# Editing a minibinder against a Diaporthe DUF302 protein

The target is a DUF302 domain-containing protein from Diaporthe.

Target sequence: MHAGGLGPSAAWLSLACLASLCQTISAHHPAQHTKVVTIEHMTIISRRTFEDTRLPVLNNFIVPPRNFGNLLSTLNKTEKAVQYEIGNPYTAARMIFHELGVALYAPIRVLLREEKGVAMFEYDRPRSTLGQFGNNMVNEIARELDRNLTALLMDAAGW

Starting binder sequence: SKLTAIEIFKLNNKFSKAFNKVQNTGYNKEINKEAIADLEEILEEFGDKLSPELKKMIEEAIELIENAKDDKDHKEVIKKLLKILKAVEKLL

This is the structural model for those sequences.
Amino acid sequence: MHAGGLGPSAAWLSLACLASLCQTISAHHPAQHTKVVTIEHMTIISRRTFEDTRLPVLNNFIVPPRNFGNLLSTLNKTEKAVQYEIGNPYTAARMIFHELGVALYAPIRVLLREEKGVAMFEYDRPRSTLGQFGNNMVNEIARELDRNLTALLMDAAGW
Amino acid sequence: SKLTAIEIFKLNNKFSKAFNKVQNTGYNKEINKEAIADLEEILEEFGDKLSPELKKMIEEAIELIENAKDDKDHKEVIKKLLKILKAVEKLL
């Protein structure tokens, strides 16, 4: 490449190449819109066994807890994992009233799993998932949810 | 209070389950019978641990559901159950 490559033909070829590459990279269906969101993933290590850490209200959840350990056992893999959906419809309604997108994240999903004999809770923090909308009222409720959820799970984990 | 944190969590789940059955449909006699059963189970299980105010709200909700005849009444049932869920939210 040489400095004389700034001639009109070379400059136009470079711009056409960039325009073609941008079109290829940016191609998307007009009905599809993508947004990238930063999520805070929480892990709470339990001081108790997996079974003693389990939330005690079997069969009383809106959606029964999903026992993925049992699922894996049908595939000859021994693991301990249960997914919970935790929430209160009134709390959800208070947020959805201001931002309908909250309905995607209500109720809150929490995983209880075991890794090398150590039980732990994992969840995406409500303050991050619900915070993506930039709504002040939703953000205030989400911070309270985040504190209350963490307190519940810490207590269940023996802290 | 007479309720532990885990008991409050269980109470929240039971009310939320009953509410979801009702709010996901219009007026429906069979769903209403199930919701009454769910609320009566709460009264039986928690009994003396419930505040007098919360116990009264549950009893009033049962009566409202028993007397409901149409979608207009159904909206009033939903409003009553939401008031109970609001009271439970304050316990959490």

All structures and binding outcomes here are computed predictions, and none comes from an experiment.

## The surface around target P89 and Y90

Problem: With the starting binder as the reference, is the S16->L mutant worth synthesizing for tighter predicted binding?

Solution: No, it is predicted to bind far worse. S16, on the binder's helix 1, rests against target I62 and P89. With leucine, no reliable binding pose emerges, suggesting too little room for a larger side chain.

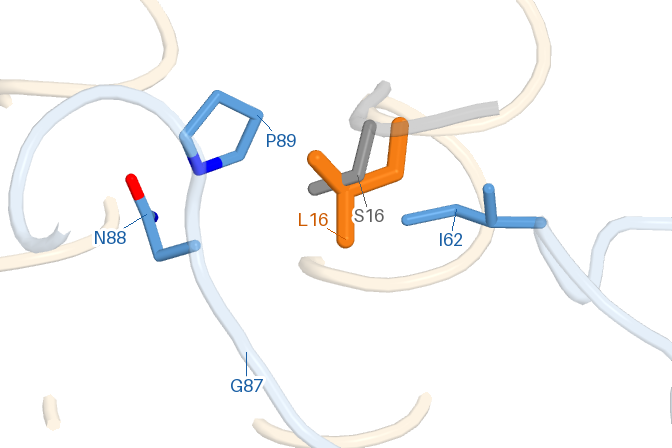
S16->L near target I62, G87, N88 and P89, with the old side chain gray, the new one orange and the target's residues blue. In every panel, a dashed line is a polar contact in that particular model; the discussion ignores those that don't recur across predictions.

Problem: Would the mutant with K86->W and E89->R be expected to bind less well than the reference?

Solution: Yes, far less well. On binder helix 4, K86 and E89 both touch target Y90, and E89 also hydrogen-bonds to target T91 and forms a salt bridge with target R94. The mutant has no dependable pose. Charge repulsion or tryptophan's bulk could be responsible.

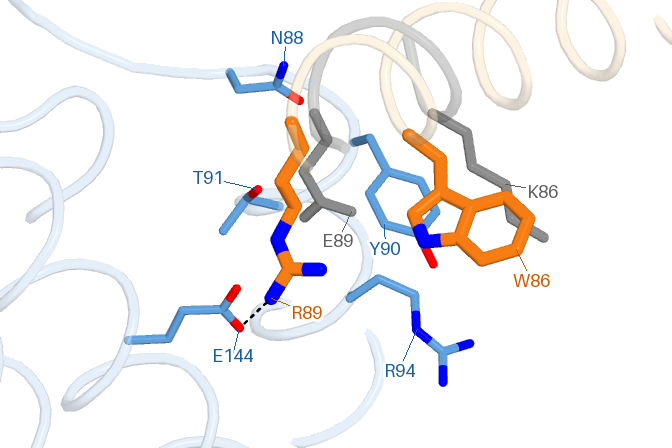
K86->W and E89->R near target Y90, T91 and R94.

Problem: Relative to the reference, is the mutant with L82->I and E89->L a tighter or looser binder in the model?

Solution: Looser. Binder L82 normally lies against target Y90, and isoleucine changes its shape, while leucine at 89 cannot make glutamate's polar bonds. Either edit might matter, and the pose is too uncertain to say more.

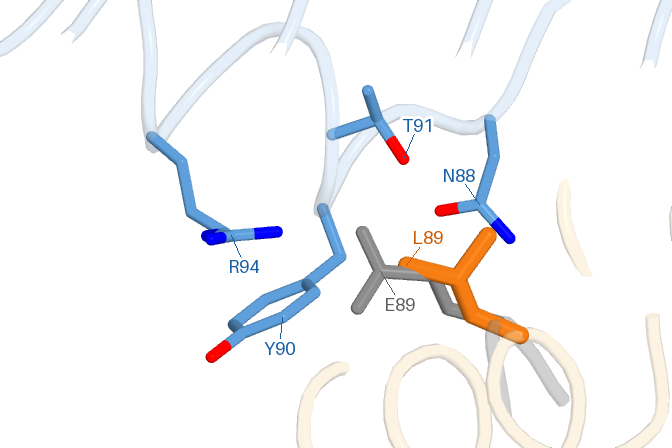
E89->L near target N88, Y90, T91 and R94.

## The hydrophobic patch and its flanks

Problem: Do the predictions make the mutant with F9->Y and V88->M worth synthesizing?

Solution: Probably not; predicted binding looks unchanged. Binder F9, on helix 1, nestles among target L55, F61, I86 and L152. Tyrosine keeps the last two and trades the others for target L58, so a similar ring seems to fit. Binder position 88 only grazes target N88 with either side chain.

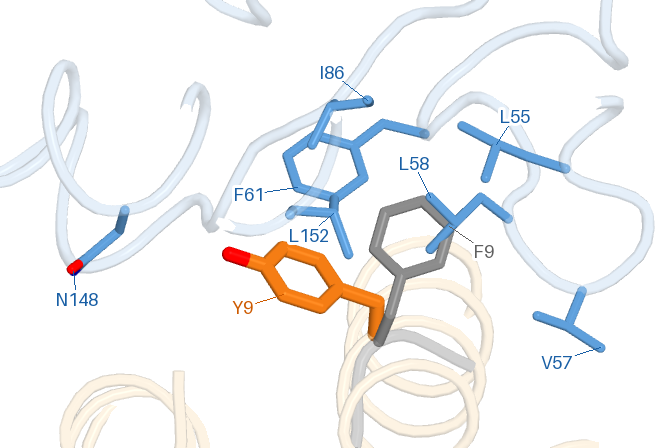
F9->Y among target L55, L58, F61, I86 and L152.

Problem: Would the mutant with N13->S and E89->T be expected to bind less well than the reference?

Solution: No, about as well. Serine keeps asparagine's contacts with target N60 and F61. Threonine gives up the salt bridge and only brushes target N88, Y90 and T91. That bridge therefore seems dispensable, at least alongside S13.

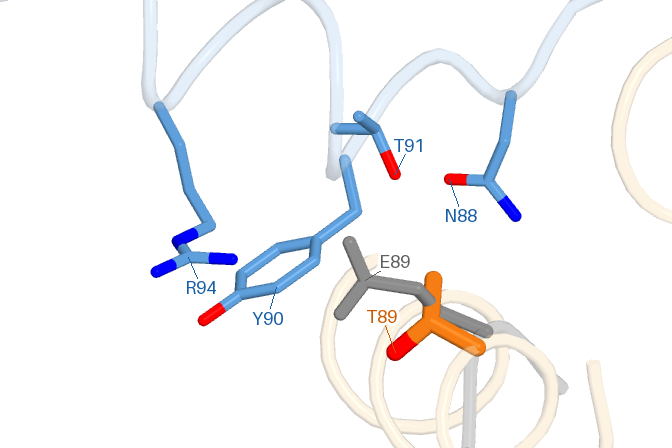
E89->T near target N88, Y90, T91 and R94.

Problem: Is the mutant with A5->R and N13->S predicted to be tighter or looser than the reference?

Solution: Tighter. Binder A5, early in helix 1, has no lasting contact, whereas arginine lies along target A151, L152 and D155 and forms a salt bridge with D155. Binder S13 touches target V57, N60 and F61 only lightly. The new charge pair is a plausible explanation, but neither edit is tested alone. Both carry forward into the new reference.

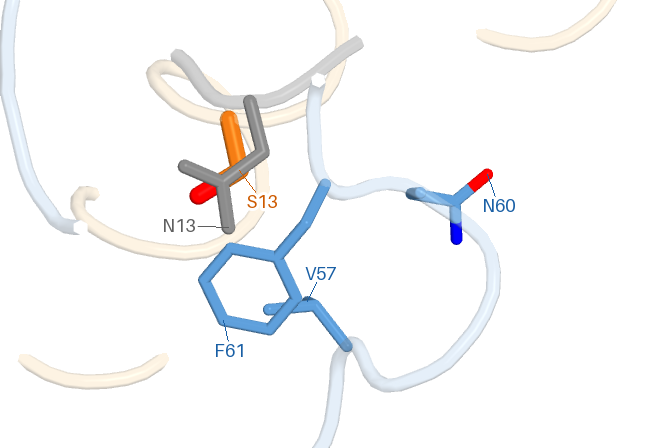
N13->S near target V57, N60 and F61.

Problem: Is the mutant with F9->W and L85->I worth synthesizing for tighter predicted binding?

Solution: No, it is expected to bind far worse. Tryptophan keeps target I86 and L152 and reaches L58, N148 and L149, but leaves L55 and F61. On binder helix 4, isoleucine still meets target P89 but lacks the backbone hydrogen bond from L85 to target N88. The binder shifts, and its N12 loses hydrogen bonds to target G87 and N88. Either the larger ring or the altered branching may displace it.

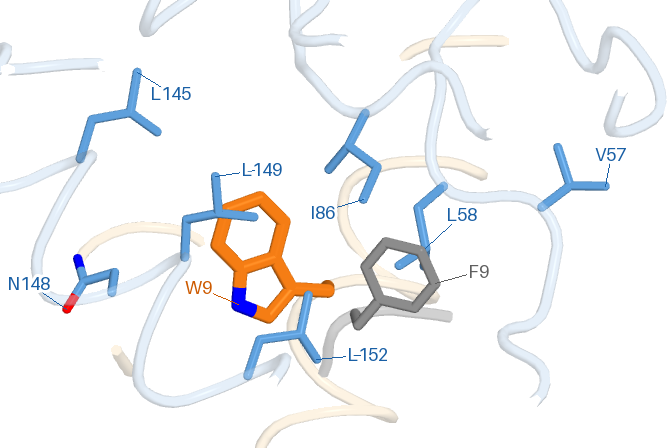
F9->W among target L58, I86, N148, L149 and L152.

## The target loop from N59 to I62

Problem: Would the K14->M mutant be expected to bind less well than the reference?

Solution: No, about as well. Binder K14, on helix 1, touches and hydrogen-bonds to target N60, while methionine makes no persistent contact. The bond apparently adds little, perhaps because water can substitute for it.

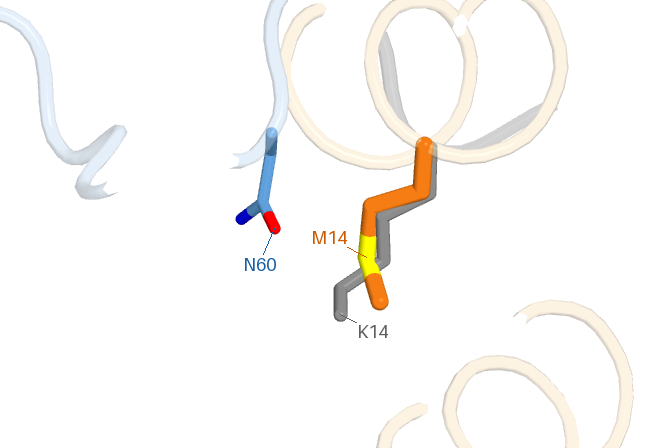
K14->M near target N60.

Problem: Relative to the reference, is the K21->M mutant tighter or looser in the model?

Solution: Neither; predicted affinity matches the reference. Binder K21, further along helix 1, has no stable partner. Methionine reaches target I62, but binder S16 loses its contact with that residue, so the changes may cancel.

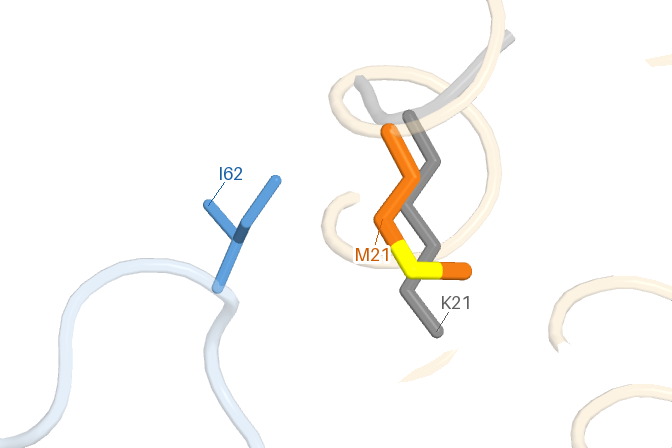
K21->M near target I62.

Problem: Do the predictions make the mutant with K17->Y and L82->Y worth synthesizing?

Solution: No, it probably binds worse. Binder K17 touches target N60 and hydrogen-bonds to the backbone of target N59. Tyrosine drops that bond and leans on target N60 and F61. Binder Y82 keeps target Y90 and adds A93. The extra packing may not repay the lost bond, though the two edits cannot be separated.

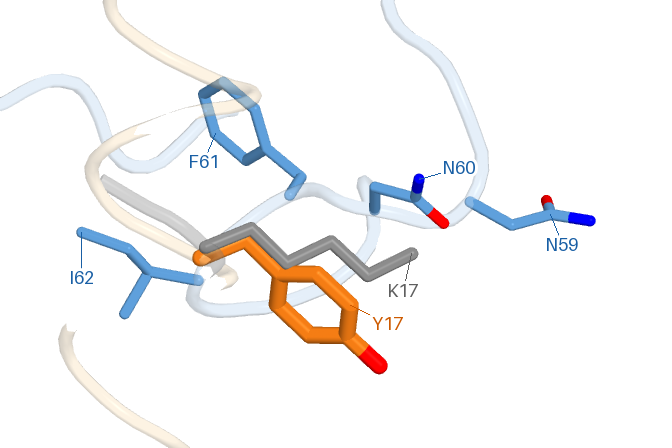
K17->Y beside target N59, N60, F61 and I62.

## Around target N88 and the neighboring surfaces

Problem: Would the L92->M mutant be expected to bind less well than the reference?

Solution: No, it is predicted to bind better. L92, the binder's last residue, skims target N88 and N148, and methionine skims only N148. Elsewhere, binder F9 exchanges target I86 for N60 and N148, and binder K10 exchanges target V57 for N59. These contacts do not clearly explain the gain. The edit joins R5 and S13 in the reference.

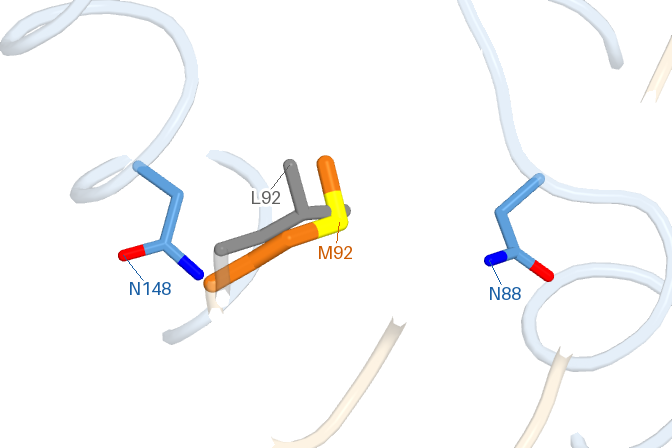
L92->M near target N88 and N148.

Problem: Is the mutant with I6->Q and S16->W predicted to be tighter or looser than the reference?

Solution: Much looser. Binder I6 sits against target P56 and D155, whereas glutamine only hydrogen-bonds to D155. Tryptophan adds target G87, N88 and P107 to serine's partners. However, binder R5 loses its salt bridge, and binder S13 its hydrogen bonds to the backbone of target N60 and F61. Crowding at 16 would agree with the leucine result, though Q6 may also contribute.

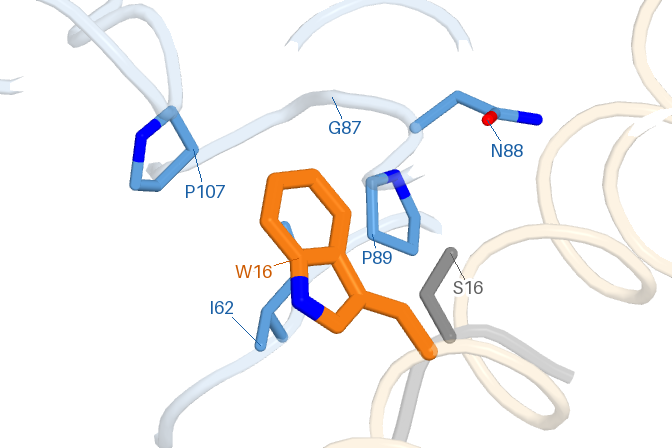
S16->W among target I62, G87, N88, P89 and P107.

Problem: Is the E89->K mutant worth synthesizing for tighter predicted binding?

Solution: No, it is expected to bind worse. Lysine finds a salt bridge with target E144, but gives up glutamate's contacts with target Y90, T91 and R94 and puts a positive charge near R94. Since neutral threonine is tolerated alongside S13, repulsion may matter more than the missing bonds.

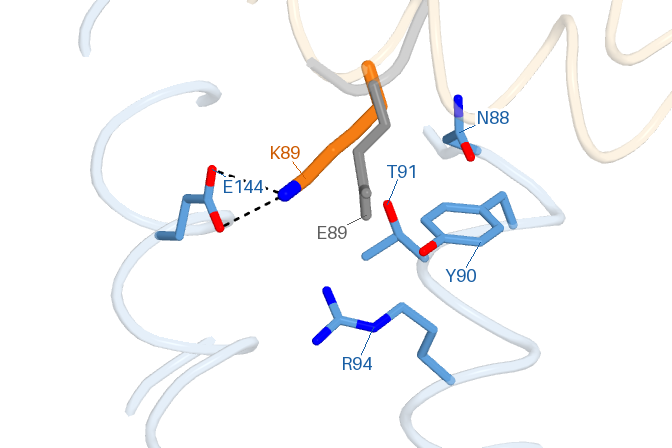
E89->K near target Y90, T91, R94 and E144.

Problem: Would the mutant with F9->Y and K10->P be expected to bind less well than the reference?

Solution: Yes, far less well. Tyrosine keeps target L152 but swaps N60 and N148 for I86. Proline touches target P56, losing lysine's contact with target N59 and its backbone hydrogen bond to N60. Proline tends to distort helices, and Y9 is tolerated in an earlier mutant, so P10 is the likelier cause, although it is not isolated.

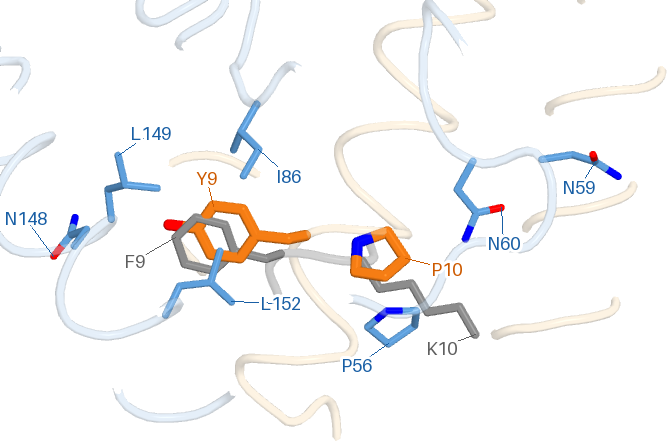
F9->Y and K10->P near target P56, N59, N60, I86 and L152.

Problem: Is the mutant with F19->L and E89->Y predicted to be tighter or looser than the reference?

Solution: Much looser. Leucine on binder helix 1 retains phenylalanine's contact with target P89. Tyrosine leaves target Y90 and R94, lies against N88, T91 and L145, and hydrogen-bonds to E144. Binder K10 also loses target N59 and N60. A bulky ring at 89 may unsettle the fit, but the smaller side chain at 19 could share the blame.

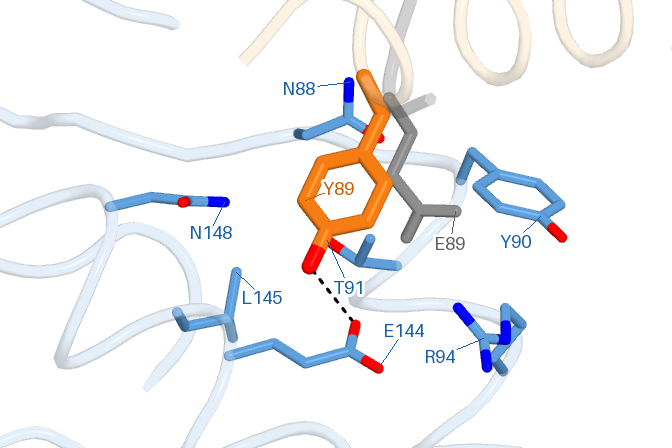
E89->Y near target N88, T91, R94, E144 and L145.

## What this target wants

The best design carries A5->R, N13->S and L92->M. It is predicted to bind far better than the start, with a confidently modelled interface.

Final binder sequence: SKLTRIEIFKLNSKFSKAFNKVQNTGYNKEINKEAIADLEEILEEFGDKLSPELKKMIEEAIELIENAKDDKDHKEVIKKLLKILKAVEKLM

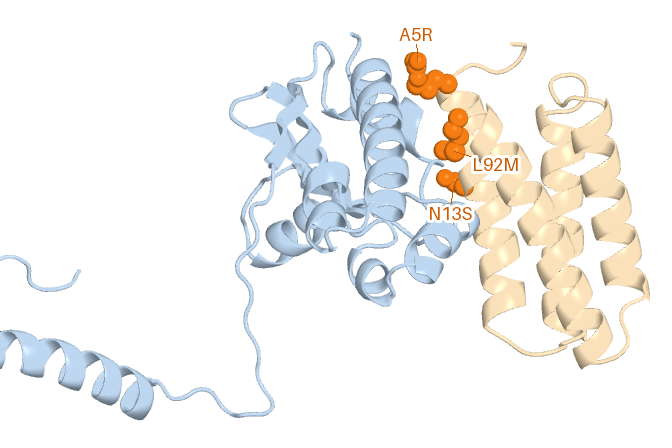
The whole final complex, with the target pale blue, the binder pale orange and the side chains that differ from the start as orange spheres.

On binder helix 1, the predictions favor arginine at 5 facing target D155, together with serine at 13 against the backbone of target N60 and F61. They favor a phenylalanine-sized ring at 9 beside target L152, and a small residue at 16 between target I62 and P89. Binder N12 supplies hydrogen bonds to target G87 and N88, while positions 14 and 21 accept methionine with little effect.

On helix 4, binder L82, L85, K86 and E89 cover target N88, P89 and Y90. Glutamate at 89 suits target T91 and R94, though threonine appears tolerable. Methionine is favored at binder position 92, for unclear reasons.

The predictions argue against bulk at binder position 16 and positive charge at 89. Less certainly, because these edits come in pairs, they disfavor tryptophan at 9, proline at 10, and leucine or tyrosine at 89. New contacts tend not to help when established ones are lost in exchange.